# Redesigning a minibinder, one substitution at a time

The target was a dimethylamine monooxygenase subunit DmmA-like C-terminal domain-containing protein from Bacillaceae.

Target sequence: MTEAVFVPGKRKYVFCSDLEGMKLLFNVIEQVKEEGRPYEIFKIEENQDCLELGELLKKQKMGTHLYVALPYAELEKVRKTAEEIGFTEEETQYIGYGKKVKRIFCCRCHGMNETADVQADILCSQCGLELSISDHYSVFHNAFLGYVSKL

Starting binder sequence: MSKLQELKLMFQVILLLFEVMPEYRKNKDEIEKLRREAKEAESIEELKKVIKKGRKLYDKNFDEGYGDPETDEEFDSILNAN

The two are predicted to dock like this:
Amino acid sequence: MTEAVFVPGKRKYVFCSDLEGMKLLFNVIEQVKEEGRPYEIFKIEENQDCLELGELLKKQKMGTHLYVALPYAELEKVRKTAEEIGFTEEETQYIGYGKKVKRIFCCRCHGMNETADVQADILCSQCGLELSISDHYSVFHNAFLGYVSKL
Amino acid sequence: MSKLQELKLMFQVILLLFEVMPEYRKNKDEIEKLRREAKEAESIEELKKVIKKGRKLYDKNFDEGYGDPETDEEFDSILNAN
Repeated sequence: MTEAVFVPGKRKYVFCSDLEGMKLLFNVIEQVKEEGRPYEIFKIEENQDCLELGELLKKQKMGTHLYVALPYAELEKVRKTAEEIGFTEEETQYIGYGKKVKRIFCCRCHGMNETADVQADILCSQCGLELSISDHYSVFHNAFLGYVSKL
Repeated sequence: MSKLQELKLMFQVILLLFEVMPEYRKNKDEIEKLRREAKEAESIEELKKVIKKGRKLYDKNFDEGYGDPETDEEFDSILNAN
């Protein structure tokens, strides 16, 4: 999703973003404020882990609509956290900006890589190993895992 | 989007961040006044006067060492724009 859409009639609206993402959410935030609906804004700091965000999201009640606006590479961490807490696709909007890439952890050399397409094998930029990319996101590594491709 | 409108958006986002910080809770009336003044500005020069007031509110600080570096950089960027 590349543009946030106001969804009327929710009990509460929660906006999670960095400064640049806040610009993408601005019009929806203003509309929520104009309608006098309850809302909460949580600024995500660079390199912040998901503990504070997880605590915020666990406190939310039924009828909360969640907006997340972050660089594409950071969205998967937050998506996984929100899904584990119980937010559904209908309750959330994820708005990415910047380079449309995903982060890949090389399981051999631990080097961090980026790719626009996790379906394709990549070469690790650090060690040159050809990597097959797992379809599961690792919160511990903050990345998808790259394993040795077939030899 | 015009340069004036772009700078207005950047500053209005900064004011939203002030609104959610506990340190600025006592300054809600001043933040809202700045928001209105920024909306009403008709030139970059008028807007920069409003932004300088916002910078003073930020610097009065709520926070020695608790400031947000990203917000500092954004303030500097918009104050130096032509």

Everything said here about structures and binding came from computational prediction rather than measurement.

## 1. L16F

The model suggested that L16F left affinity lower than in the starting design, our first incumbent. Leu16, on the binder's first helix, had rested against the target's Phe26 and Ile29. With phenylalanine there, the binder could not be placed reliably. Both side chains are hydrophobic, so the ring's bulk or shape was the likely problem.

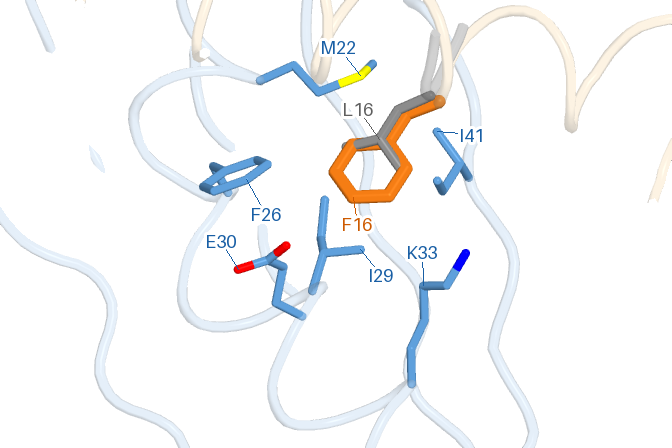
L16F near target Phe26, Ile29 and Lys33, with the old side chain gray, the new one orange and target residues blue. Throughout, dashed lines are the polar contacts of just the one model drawn; the text follows the consensus of the predictions, so the two can differ.

## 2. E70Y

The prediction for E70Y read as affinity-reducing. Glu70, on the binder's fourth helix, had leaned on target Leu19 and formed a salt bridge with target Lys43. The mutant's position was uncertain, but tyrosine has no negative charge, and losing that bridge plausibly mattered.

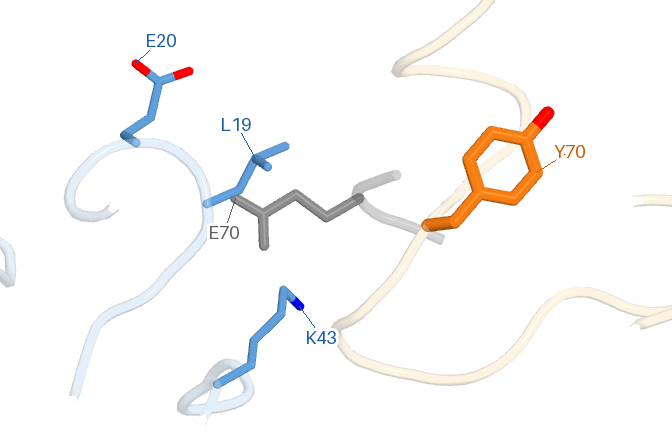
E70Y, laid onto the incumbent's pose, beside target Leu19, Glu20 and Lys43.

## 3. V13K

For V13K, the computed binding verdict was strongly unfavorable. The binder's Val13, on the first helix, had nestled against target Met22 and Lys23. No dependable complex emerged with lysine, which presumably brought a long, positive side chain into a snug spot beside another positive charge.

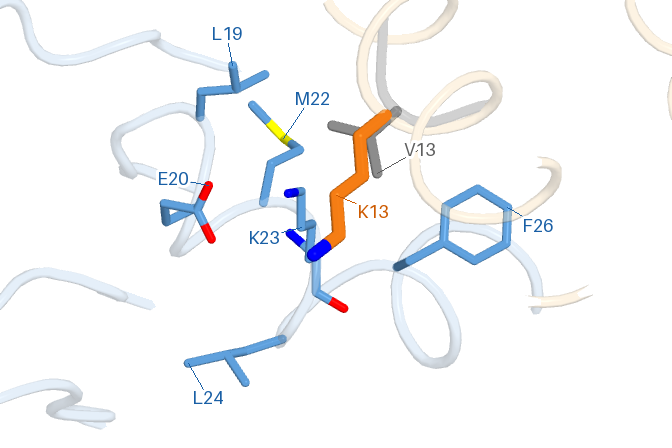
V13K, overlaid on the incumbent's pose, with target Met22, Lys23 and Phe26.

## 4. L17F

The L17F mutant was expected to bind about as well as the incumbent, and was not kept. On the first helix, binder Leu17 had touched target Leu19, Met22 and Lys43, while phenylalanine retained only Lys43. Perhaps the broader ring made up for the lost contacts.

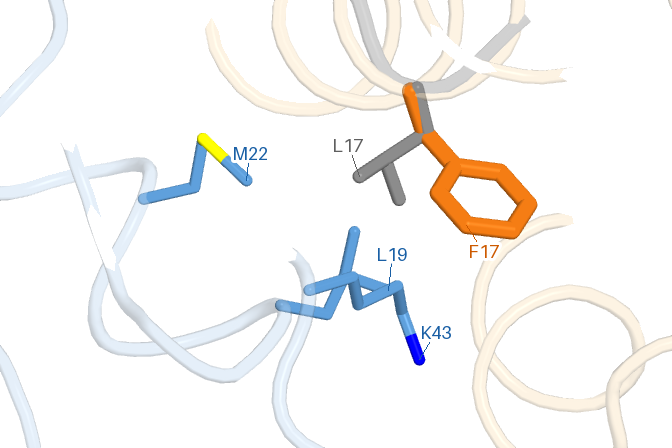
L17F with target Leu19, Met22 and Lys43.

## 5. V13L

With V13L made, the binder was predicted to bind worse. Valine's fit against target Met22 and Lys23 gave way to an uncertain docking. Notice that no charge was added this time. Together with the lysine result, that suggested a site suited to something as compact as valine.

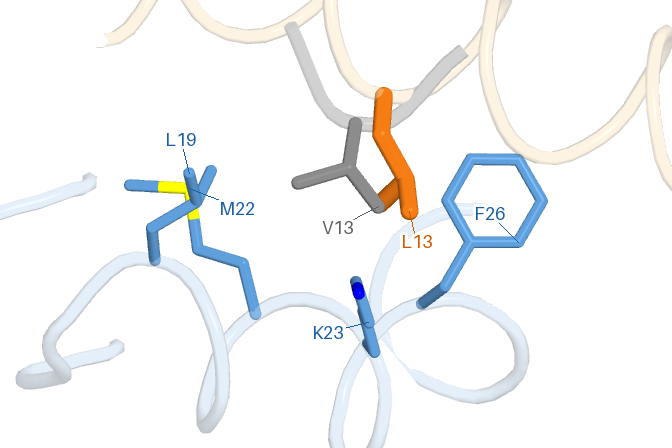
V13L among target Leu19, Met22, Lys23 and Phe26.

## 6. L16E

The model suggested that L16E left affinity far lower than before. Binder Leu16 had covered target Phe26 and Ile29, and the mutant found no convincing placement. Pulling a carboxylate out of water onto such a greasy patch is costly, which may be why glutamate fared worse than phenylalanine.

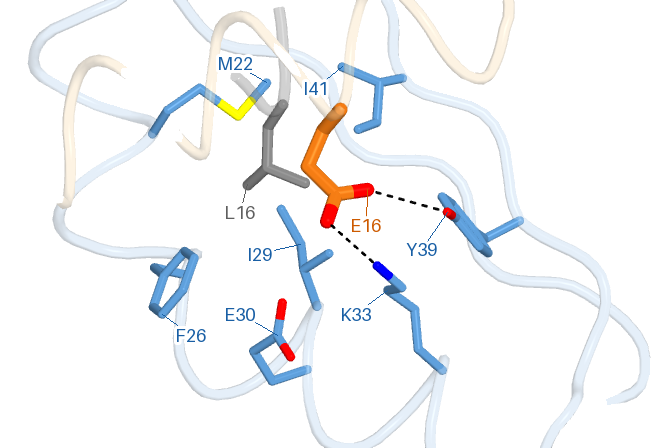
L16E near target Phe26, Ile29, Glu30 and Lys33.

## 7. E19D

The computed annotation for E19D was roughly affinity-neutral, so the incumbent stayed. Glu19, on the binder's first helix, had formed a salt bridge with target Lys33. The shorter aspartate only grazed target Lys33 and Tyr39. Apparently a close bridge was dispensable, at least while the negative charge remained.

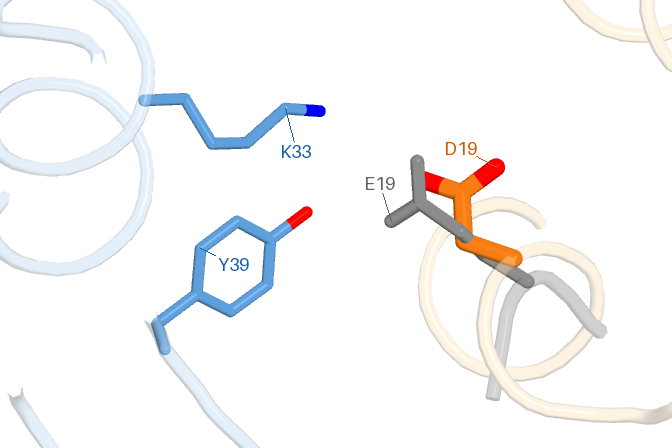
E19D beside target Lys33 and Tyr39.

## 8. V13E

Turning to V13E, the predicted verdict was strongly unfavorable. Binder Val13 had sat against target Met22 and Lys23, and although glutamate might have paired with that lysine, no trustworthy arrangement appeared. Both charges had now fared worse than leucine, pointing to a need for a small, nonpolar side chain.

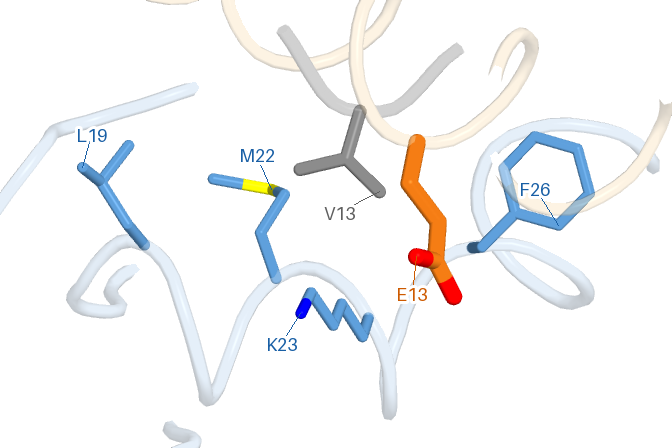
V13E with target Leu19, Met22, Lys23 and Phe26.

## 9. K49E

The K49E mutant was expected to hold the target about as tightly as the incumbent, and was set aside. At this position on the binder's third helix, neither lysine nor glutamate made lasting contact with the target, so the charge reversal was probably too remote to matter.

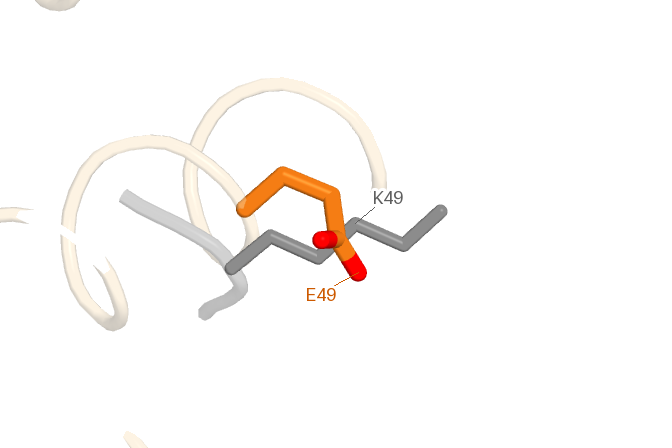
K49E, with no target residue close enough to draw.

## 10. E19K

Given E19K, the binder was predicted to bind less well. Its Glu19 had paired with target Lys33, whereas the mutant could not be docked with confidence. Recall that aspartate was tolerated here. The likely difference was that lysine turned attraction into repulsion.

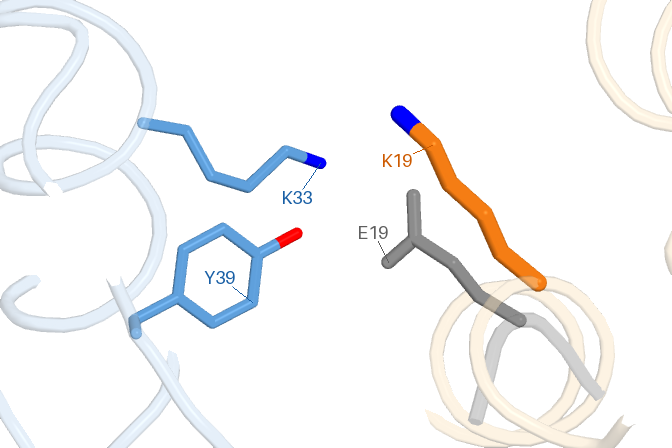
E19K next to target Lys33 and Tyr39.

## 11. L9F

The model suggested that L9F left affinity about where it was. Binder Leu9, on the first helix, had lain against target Phe26. Phenylalanine kept that contact and also reached target Lys23. There seemed to be room for a ring but little reward, and leucine stayed.

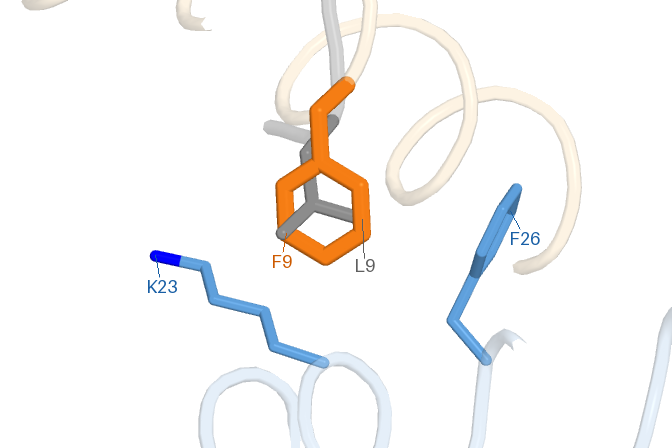
L9F beside target Lys23 and Phe26.

## 12. Q12L

The prediction for Q12L read as affinity-enhancing, and this mutant became the incumbent. On the binder's first helix, glutamine and leucine both pressed against target Phe26, but leucine probably offered the ring a better hydrophobic partner than a polar amide had.

Contacts appeared elsewhere, too, and may have contributed. Binder Leu16 reached target Lys33, binder Lys39 formed a salt bridge with target Glu30, and binder Glu70 hydrogen-bonded to the backbone of target Leu19.

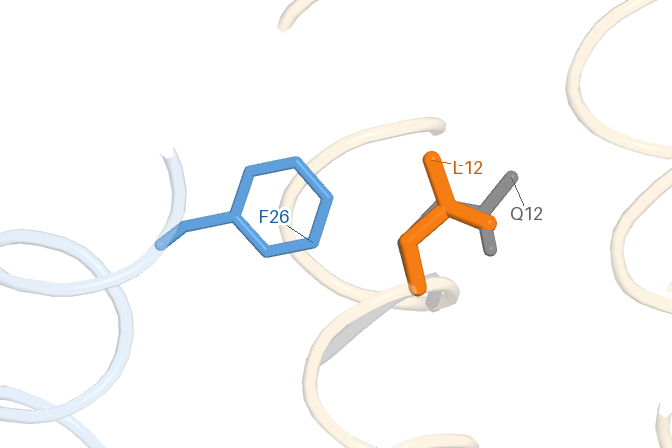
Q12L with target Phe26.

## 13. R35K

For R35K, made on the Q12L background, the computed verdict was essentially neutral, and arginine stayed. Either residue put a positive charge on the binder's second helix near target Lys33. Binder Met10 settled against target Lys23, while binder Leu16 lost target Lys33 and binder Lys39 lost its bridge to target Glu30. Those shifts presumably cancelled or mattered little.

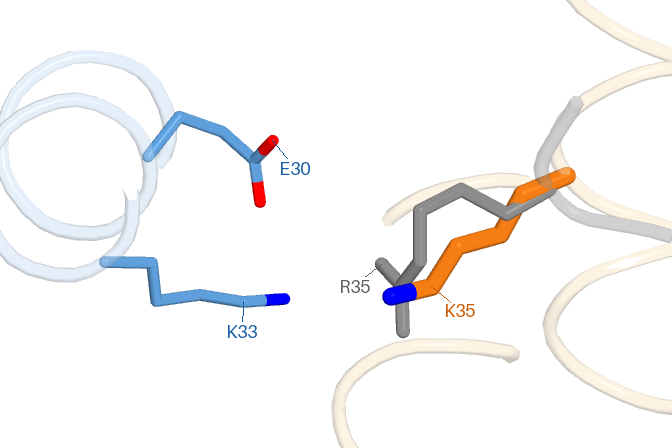
R35K near target Glu30 and Lys33.

## 14. D76N

The D76N mutant was expected to bind much like the incumbent, and was not carried forward. Neither aspartate nor asparagine consistently reached the target from this spot on the binder's fourth helix, so the charge seemed unimportant for binding.

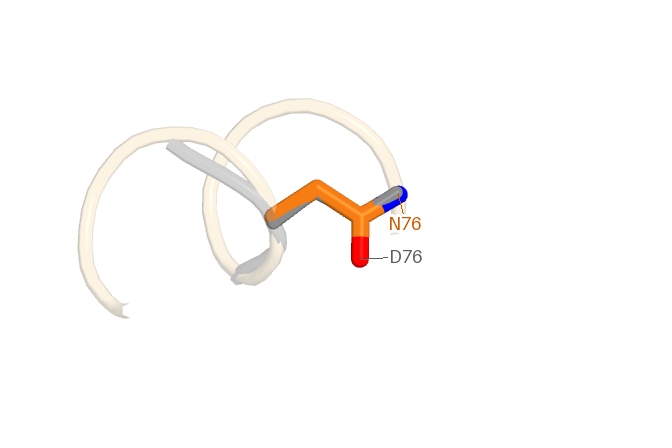
D76N, with no target residue near enough to show.

## 15. L16A

With L16A made, the binder was predicted to bind worse. Its Leu16 had engaged target Phe26, Ile29 and Lys33, but alanine merely brushed target Met22 and Ile41. Binder Met10 gained contact with target Lys23, and binder Arg35 a salt bridge with target Glu30, without making up the difference. Alanine was apparently too small, phenylalanine too bulky and glutamate too polar.

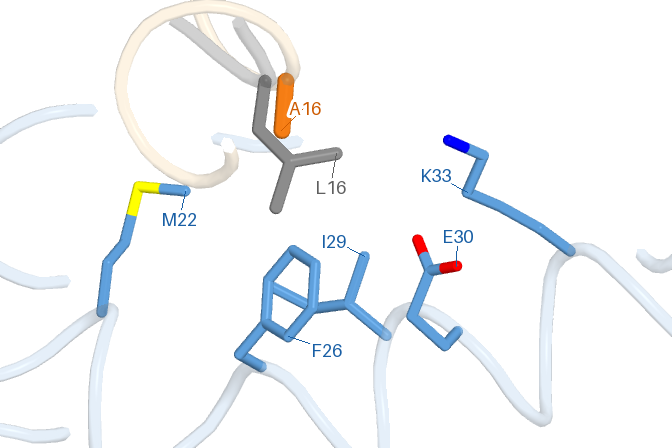
L16A among target Met22, Phe26, Ile29 and Lys33.

## 16. K56E

The model suggested that K56E left affinity roughly unchanged, and the incumbent stood. Like position 49, this site on the binder's third helix had no persistent target partner with either charge, which probably explained the indifference.

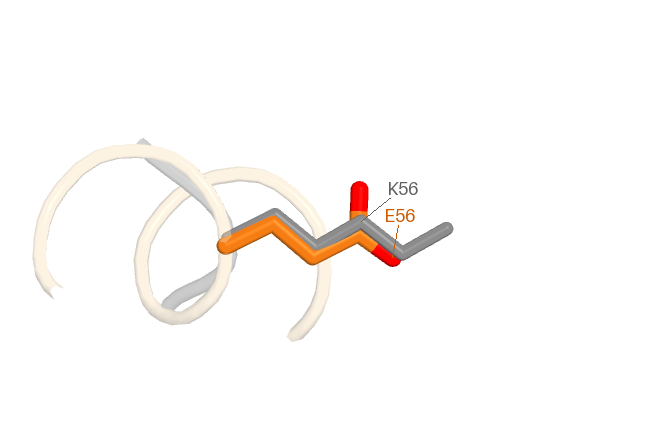
K56E, with no target residue within drawing distance.

## 17. T71V

The computed annotation for T71V was affinity-enhancing, and it joined Q12L in the incumbent. Thr71, on the binder's fourth helix, had made no sustained target contact, while valine just skimmed target Leu19. Swapping a hydroxyl for a methyl may have suited that nonpolar neighbor, though so light a touch hardly explained the gain.

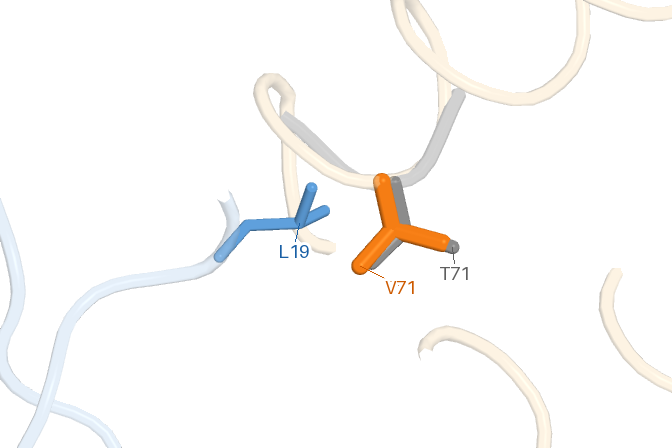
T71V beside target Leu19.

## 18. M10R

Turning to M10R, the predicted verdict was favorable, and the substitution was kept. Met10, on the binder's first helix, had only grazed target Lys23, whereas arginine lay against it. Their long hydrocarbon stretches may have fitted together well, but two positive charges also came close, so the contacts did not fully account for the result.

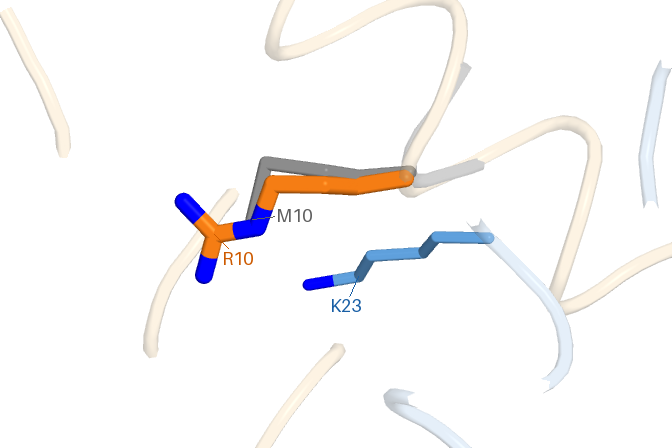
M10R next to target Lys23.

## What this target wanted from a binder

The best design was M10R/Q12L/T71V, with a confidently modelled interface and predicted binding far better than at the start.

Final binder sequence: MSKLQELKLRFLVILLLFEVMPEYRKNKDEIEKLRREAKEAESIEELKKVIKKGRKLYDKNFDEGYGDPEVDEEFDSILNAN

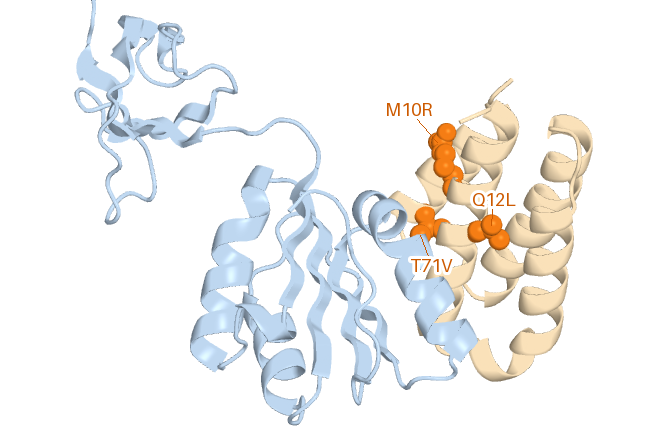
The whole final complex, with the target pale blue, the binder pale orange and the M10R/Q12L/T71V side chains as orange spheres.

So what did the predictions favor? Above all, they favored a hydrophobic face on the binder's first helix, with Leu9, Leu12, Val13 and Leu16 gathered around target Phe26. Among the residues tried, position 13 needed compact valine and position 16 needed leucine, while positions 9 and 17 also accepted phenylalanine. Binder Leu17 extended that face to target Leu19 and Lys43, and binder Val20, never varied, to target Ile41.

Around this core, the predictions favored acidic side chains at binder positions 19 and 70, facing target Lys33 and Lys43, along with arginine at binder position 10 and valine at 71. Binder Lys39, Asp68 and Glu74 formed salt bridges with target Glu30, Lys43 and Lys23 respectively, though none of the three was substituted.

What the predictions disfavored most was charge at binder positions 13 and 16. They also argued against resizing those side chains, reversing the charge at 19, or trading the acid at 70 for tyrosine. Changing charges away from the interface made little predicted difference.